# An antibody Fv against the septation protein SpoVG

A lone tyrosine lies on a strand of the site considered here, amid a surface rich in charged side chains. The target is the septation protein SpoVG from an unclassified member of the Bacillota, possibly a single domain of it, and the binder is an antibody Fv with chains VH and VL. Nothing has been assayed: every structure and every effect on binding is a model's prediction.

Target sequence: MELKLKSFTKVEKREDSKLRGYASVTIDDCFAVESIRLLEGVKGLYLGFPSREYVNKEGETVHKDTCHPVNPETRKQFEDLIFAEYNKSE

Starting design: VH: EVQLVQSGAEVKKPGASVKVSCEASGYDFGSFYLNWVRQATGQGPEWMGWMIAKYGNTGYAQKFQGRVTLTGDTSISTAYMELSSLRSEDTAVYYCARTYGNNVTSYATYLRLWGRGTLVTVSS VL: DIVMTQSPSILSASVGDRVTITCRASQTIRDNLAWYQQKPAEAPKLLIYKASNLLSGVPSRFSGSGSGTEFTLTISSLQPDDFGIYYCQQSFTDPTNFGQGTKVEIK

Folding the sequences together gives this model.
């Protein structure tokens, strides 16, 4: 599986937000994943994949990923690609 | 029914370790941050750290860094808190608590769902 | 670390009274504040998140206000079920932390 960075948009850092940017990635030159969030927590960078919001039975607002890696190896491929781009623009 | 069920009370000697379990049911365990909070008698809650099993990430309060380990097993929807090198001042009720919602973009840690607590007593 | 300071430490009031608890942050936390109620031998219970959002199932007599460094929890008409200890919590940055508590006693 070949991933390519389609775009990366850096977001200005705010004290109360983990958000650092948005990425779009193509898979095998035939499928695109848009609006992947680059996030930074205490332990470093991680990715938030596209999700939809709904309210569960308890009245909580919940996010469910709609397009995401289903194994650690694939997740790491996305991370390696997007983190490298972010670190260039630091 | 959405709930967090914690393991039973523990009595330990100074220098030992304790491992408290927290079994989740009724929600997608790996997709929510799970926090650990302790409370000594007559004191306010003290946050220890968080874990999110889907991403394999943790964060620890500086006070507990090096003594606490937070883990999770998604196959049985269970989180664990292990605290080592126990001292008498570690005597407290230990809670697991899940966040309100699962928005990973925010630092917001509003603890909606709590276990009933596990009393850990450290005495010689 | 952000220091959260509550006042008063103890509040004695009668059923029906309007009571106010204050929480002060050592630096701005914008609106990233929660309020919890804790009864004896129970876990804390979330009442209010993001300074003023009342959690579903919490009685409407509870309300929260404030932003920046000064926040209040108000109970418009104190009920027997409202005794306990109230905590504020900042969620602006890691590490999240709690105030020292305000004990509400019914006269």
């Amino acid at each position: 599986m070949e991933l390519k960075l389609k775009s990366f948009t850096k977001v200005e850092k705010r004290e109360d937000s983990k958000l650092r940017g948005y990425a779009s990635v193509t898979i095998d030159d035939c499928f695109a994943v848009e609006s992947i969030r680059l996030l930074e927590g205490v332990k470093g960078l991680y990715l938030g994949f596209p999700s939809r919001e709904y309210v569960n039975k308890e009245g909580e607002t919940v996010h469910k990923d709609t397009c995401h890696p289903v194994n650690p190896e694939t997740r790491k491929q996305f991370e390696d690609l997007i983190f490298a781009e972010y670190n260039k623009s630091e | 029914e959405v709930q967090l069920v914690q393991s039973g009370a523990e009595v330990k000697k100074p220098g030992a370790s304790v491992k408290v379990s927290c079994e989740a049911s009724g929600y997608d365990f790996g997709s929510f941050y799970l926090n650990w909070v302790r409370q000594a008698t007559g004191q306010g809650p003290e946050w220890m750290g968080w874990m999110i099993a889907k991403y394999g990430n943790t964060g620890y309060a500086q006070k507990f860094q090096g003594r606490v380990t937070l883990t999770g097993d998604t196959s049985i929807s269970t989180a664990y808190m292990e605290l080592s090198s126990l001292r008498s001042e570690d005597t407290a009720v230990y809670y697991c608590a899940r966040t309100y919602g699962n928005n990973v973009t925010s630092y917001a840690t509003y603890l909606r769902l709590w276990g009933r607590g596990t009393l850990v007593t450290v005495s010689s | 670390d952000i220091v959260m300071t509550q006042s008063p430490s103890i509040l004695s009031a009668s059923v029906g009274d309007r009571v106010t608890i204050t929480c002060r942050a050592s630096q701005t936390i914008r609106d990233n504040l929660a309020w919890y109620q804790q009864k004896p031998a129970e876990a804390p219970k979330l009442l209010i998140y993001k300074a003023s959002n009342l959690l579903s199932g919490v009685p409407s007599r509870f309300s929260g206000s404030g932003s920046g460094t000064e926040f209040t929890l108000t109970i418009s008409s104190l009920q027997p079920d409202d005794f306990g200890i109230y905590y504020c919590q900042q969620s602006f940055t890691d590490p999240t932390n709690f105030g020292q508590g305000t004990k509400v006693e019914i006269k």

Residues are numbered sequentially along each chain, not by an antibody convention. Each candidate carries one replacement and is compared with the parent, the best design so far. The first parent is the starting design, which the model cannot place reliably on the target.

## The heavy-chain loops

The first candidate changes T to V at position 105 of VH, in CDR-H3, and is predicted to bind about as well as the parent. The valine's backbone hydrogen bonds with that of target K18, an interaction that needs no particular side chain. Valine has the shape of threonine without its hydroxyl, which may be why little changes. The threonine stays.

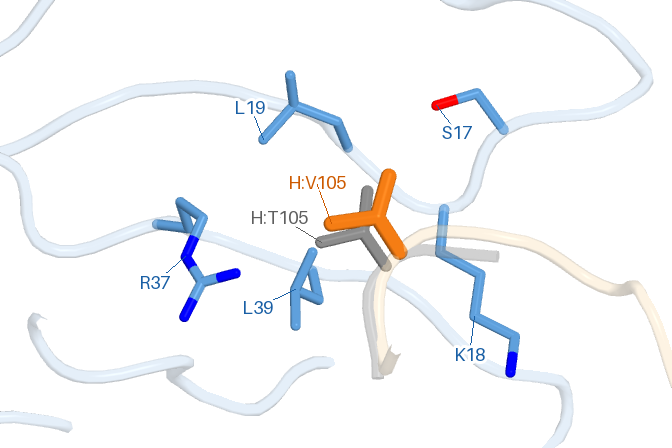
VH T to V at position 105, near target S17, K18, L19, R37 and L39, with the old side chain gray, the new one orange and target residues blue. These views use one predicted model apiece and draw its polar contacts as dashes; the discussion ignores those that don't recur across predictions.

With G to D at position 59 of VH, in CDR-H2, modelled binding moves neither up nor down. Neither version settles into a dependable pose, so the new carboxylate has no identifiable partner. The parent is unchanged.

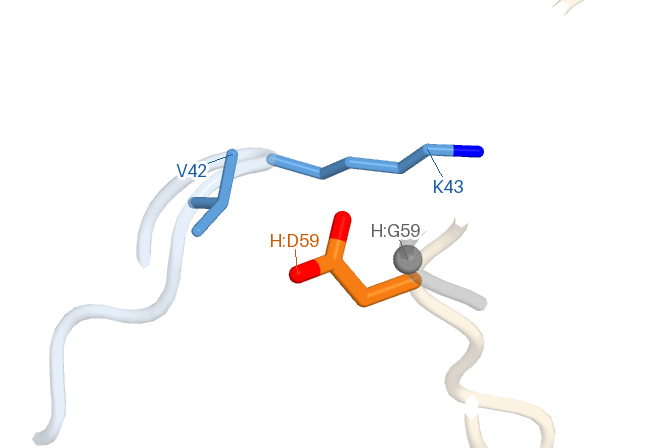
VH G to D at position 59, with target V42 and K43.

When N to D at position 102 of VH is applied, in CDR-H3, predicted binding is reduced. The replacement keeps the side chain's size but trades a hydrogen-bond donor for a negative charge. With both poses uncertain, contacts cannot explain the loss. The asparagine is retained.

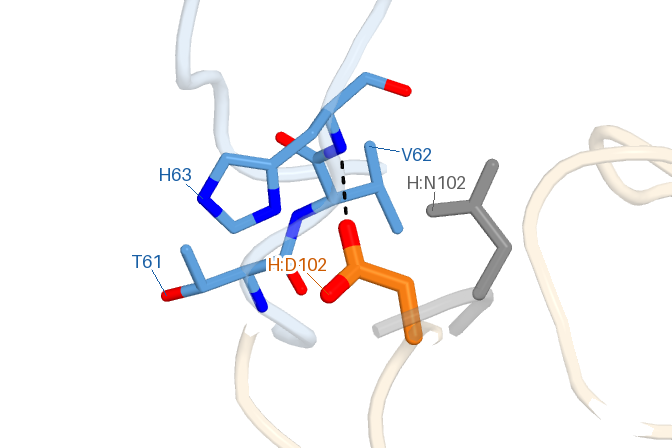
VH N to D at position 102, with target T61, V62 and H63.

For N to D at position 57 of VH, in CDR-H2, the computed strength of binding grows. Where the parent has no reliable placement, the aspartate rests against target G41 and hydrogen bonds to the backbone of target V42 and K43. A carboxylate is a good acceptor for the exposed amide groups of a loop, and it probably helps to anchor the antibody here. This candidate becomes the parent.

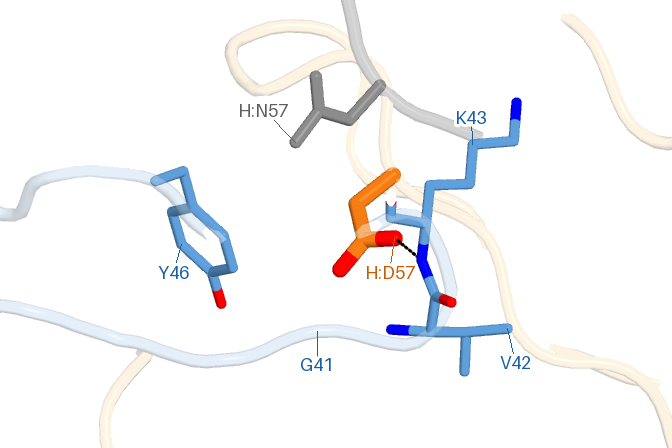
VH N to D at position 57, with target G41, V42, K43 and Y46.

In the model, G to A at position 30 of VH, in CDR-H1, leaves the binder no better or worse at binding. Neither residue keeps a steady contact with the target, so the added methyl group has nothing to act on. It is not adopted.

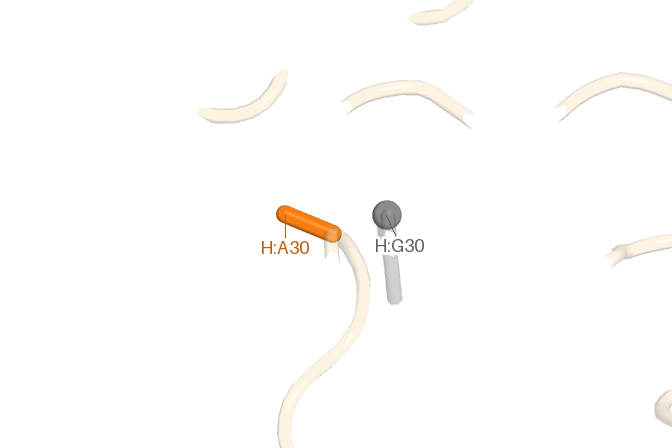
VH G to A at position 30, with no target residue close enough to draw.

## Around target L39, K43 and E60

The candidate with V to I at position 104 of VH, in CDR-H3, is predicted to bind better. Valine touches target L39, whereas isoleucine reaches both L39 and target R37. The extra carbon plausibly fills more of the nonpolar surface formed by the leucine and the arginine's stem. Elsewhere, VH W50 meets target K18 and VH Y100 bonds to the backbone of target G59, while VH Y33 loses its hydrogen bond to target Y46, so the gain may not be purely local. The isoleucine is carried forward.

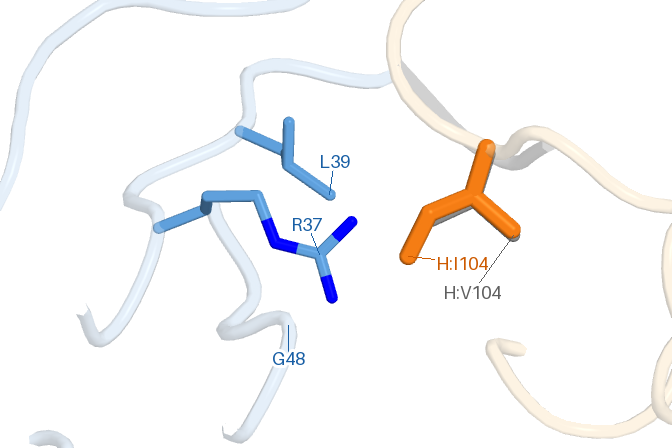
VH V to I at position 104, with target R37, L39 and G48.

After T to L at position 105 of VH, modelled binding moves downward. The threonine lies against target L39, and its backbone hydrogen bonds to target S17 and K18. Leucine keeps only the K18 bond, and VH W50 also parts from K18. Since valine was tolerated, though in a less certain pose, the position may prefer a compact, β-branched residue. The parent stands.

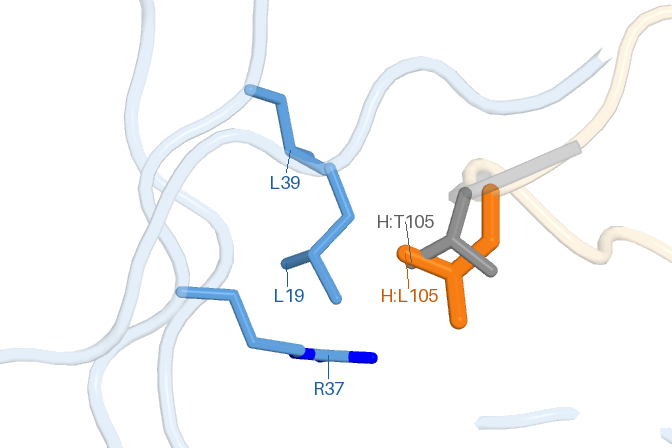
VH T to L at position 105, with target L19, R37 and L39.

With T to E at position 58 of VH, in CDR-H2, predicted binding is greatly enhanced. Threonine only grazes target V42 and K43, but glutamate lies along K43 and forms a salt bridge with it. Its length and charge appear well matched to the lysine, next to the backbone already held by VH D57. The gain comes despite lost contacts between VH W50 and target K18 and between VH Y107 and target S17. This candidate is the new parent.

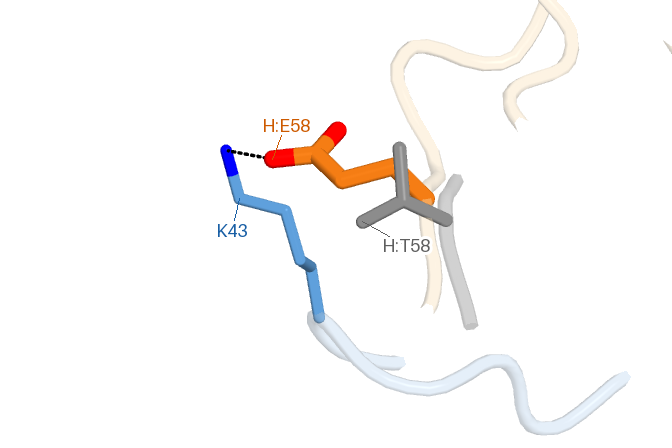
VH T to E at position 58, with target K43.

For Y to L at position 100 of VH, in CDR-H3, the computed strength of binding persists. Both residues lie against target E60, but leucine cannot make the tyrosine's hydrogen bond to the backbone of target G59. Meanwhile the backbone of VH G101 bonds to E60, and VH Y107 regains target S17. These changes may offset one another, and the tyrosine stays.

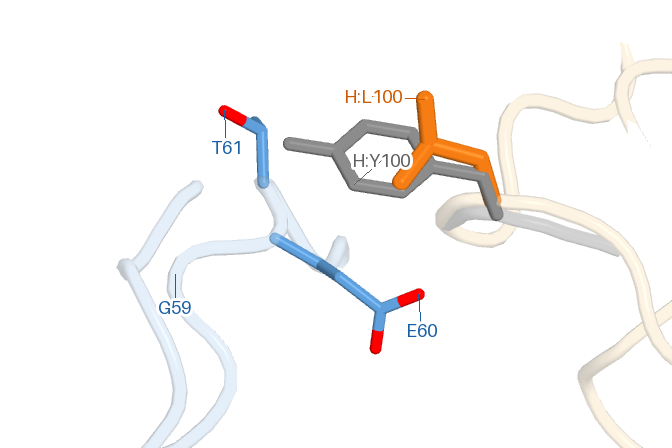
VH Y to L at position 100, with target G59, E60 and T61.

T to L at position 105 of VH, now made in the parent carrying VH E58, appears in this model to leave the binder worse at binding. This time leucine preserves the threonine's backbone bonds to target S17 and K18 and its contact with L39, and it also reaches target L19 and R37. Lost contacts therefore cannot explain both leucine results. A poor fit of the larger side chain within the loop is a possible common cause, and threonine is again retained.

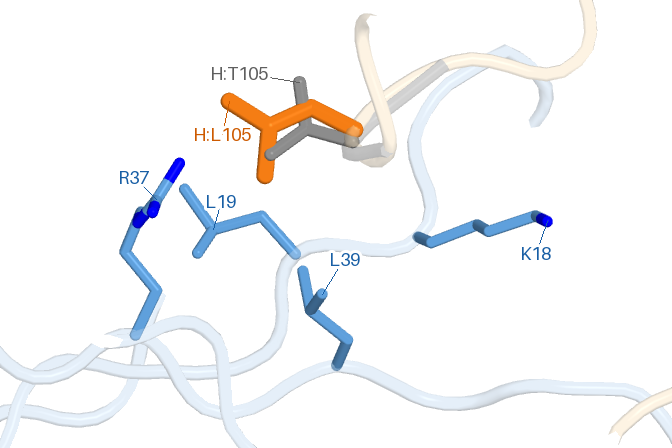
VH T to L at position 105, with target K18, L19, R37 and L39.

The candidate with G to D at position 56 of VH, in CDR-H2, is expected to bind about as well as the parent. Glycine scarcely reaches target K43, whereas aspartate forms a salt bridge with it, and VH D57 gains contact with target V42. The lysine is already paired with VH E58, so another acid may add little. The replacement is set aside.

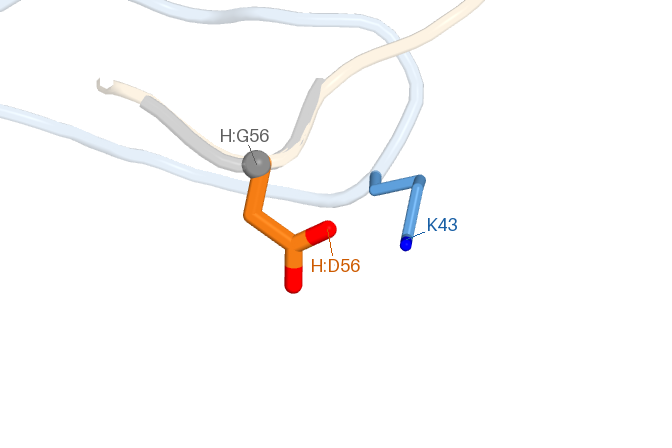
VH G to D at position 56, with target K43.

## The light chain and the rim of the site

After P to R at position 95 of VL, in CDR-L3, modelled binding moves upward. Neither residue has a lasting contact with the target, so the effect seems indirect. VL D94 and VH D57 both come against target V42, and the backbone of VH I104 bonds to target K18. VH Y100 loses its bond to target G59, and VH Y107 its contact with target D16. Removing the proline may let the loop settle differently, although its loss cannot be separated from the arginine's arrival. The arginine is carried forward.

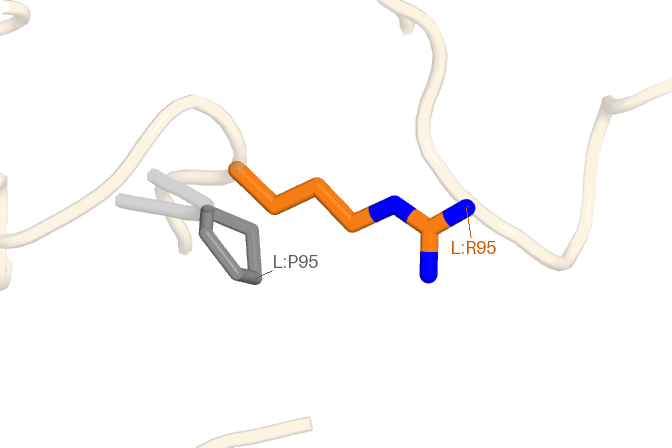
VL P to R at position 95, with no target residue close enough to draw.

With N to Y at position 32 of VL, in CDR-L1, predicted binding is maintained. Asparagine only brushes target D16, while tyrosine lies against it and hydrogen bonds to it. A loop aspartate is readily satisfied by water, which may explain why the new bond brings no clear benefit. The parent is kept.

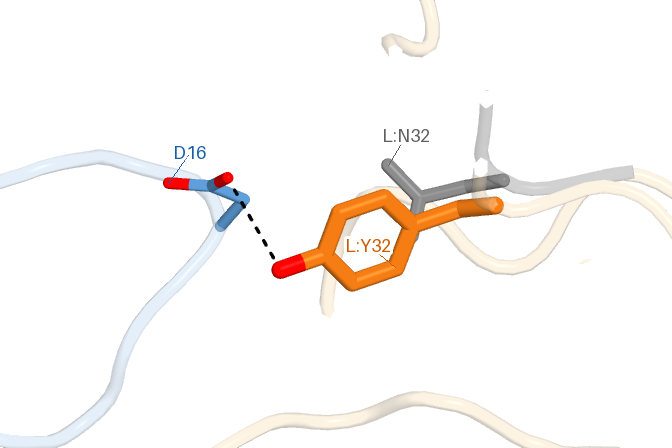
VL N to Y at position 32, with target D16.

For G to D at position 56 of VH, now in the parent carrying VL R95, the computed strength of binding holds steady. A salt bridge with target K43 again takes the place of glycine's marginal contact. The repeat supports the inference that this lysine is already well served, and the glycine remains.

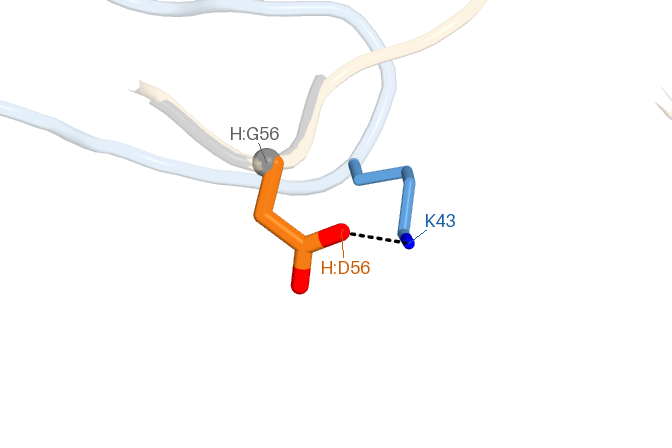
VH G to D at position 56, with target K43.

In the model, S to T at position 106 of VH, in CDR-H3, makes the binder neither better nor worse at binding. Both small hydroxyl residues only skim target D16 and K18, so the extra methyl group seems to find no surface to cover. Serine is retained.

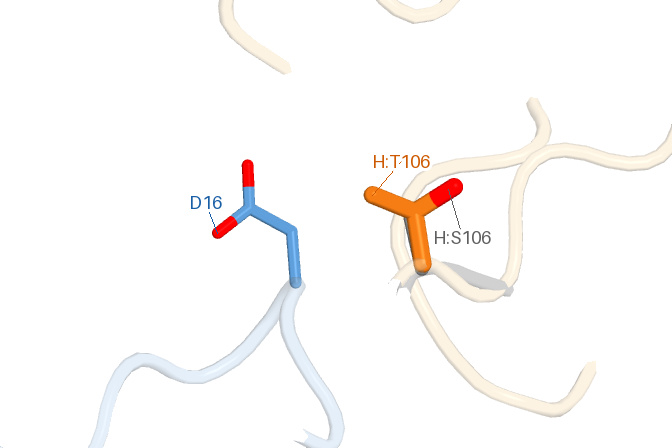
VH S to T at position 106, with target D16.

The candidate with K to Q at position 54 of VH, in CDR-H2, is predicted to bind about as well as the parent. The lysine's salt bridge with target D65 gives way to a glancing contact, suggesting that this ion pair contributes little. The lysine stays.

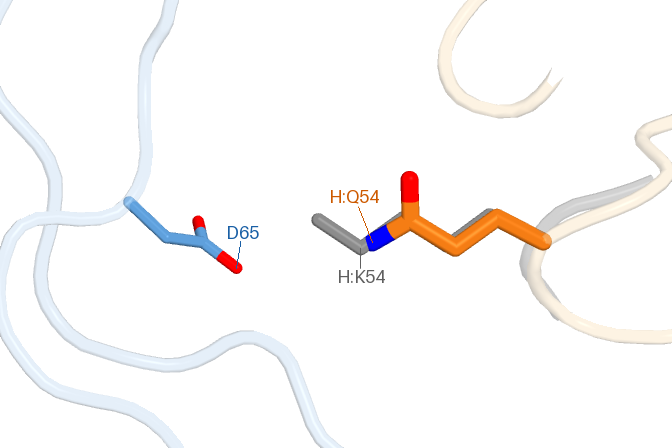
VH K to Q at position 54, with target D65.

## The assembled interface

The best design combines N to D at position 57, T to E at position 58 and V to I at position 104 of VH with P to R at position 95 of VL. It is predicted to bind far better than the starting design, and its interface is modelled with confidence.

Final design: VH: EVQLVQSGAEVKKPGASVKVSCEASGYDFGSFYLNWVRQATGQGPEWMGWMIAKYGDEGYAQKFQGRVTLTGDTSISTAYMELSSLRSEDTAVYYCARTYGNNITSYATYLRLWGRGTLVTVSS VL: DIVMTQSPSILSASVGDRVTITCRASQTIRDNLAWYQQKPAEAPKLLIYKASNLLSGVPSRFSGSGSGTEFTLTISSLQPDDFGIYYCQQSFTDRTNFGQGTKVEIK

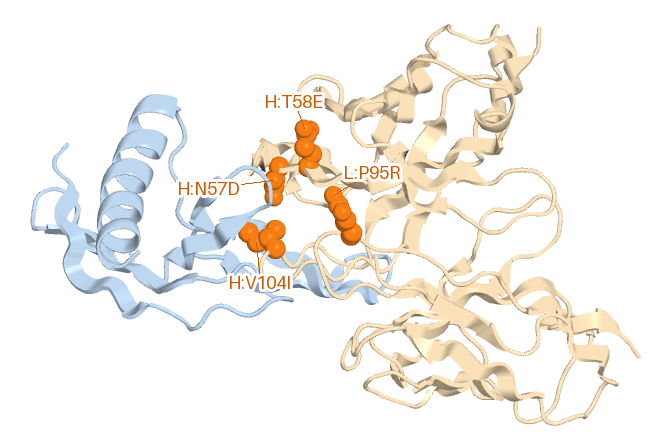
The final complex, with the target pale blue, the binder pale orange and the side chains that differ from the start as orange spheres.

Above all, the predictions favor acidic residues facing the target's G41 to K43 segment: a short aspartate at VH 57 to bond with the backbone, and a longer glutamate at VH 58 to pair with K43. In CDR-H3 they favor isoleucine over valine at VH 104, against target L39, and a compact threonine at VH 105, whose backbone bonds to target S17 and K18. Arginine is preferred to proline at VL 95, apparently for its effect on other contacts.

The modelled interface also includes salt bridges from VH R98 and R112 to target E60, and aromatic contacts from VH Y55 to target Y46 and from VL F92 to target E15 and D16, although no replacement tests these. VH N102 lies against target V62 and H63.

The predictions argue against leucine at VH 105 and, from a less certain pose, aspartate at VH 102. They show no clear reward for crowding K43 with another acid or for adding a hydrogen bond to target D16. What this target appears to favor is well-placed acidic partners at its K43 loop and closely fitted side chains beside L39.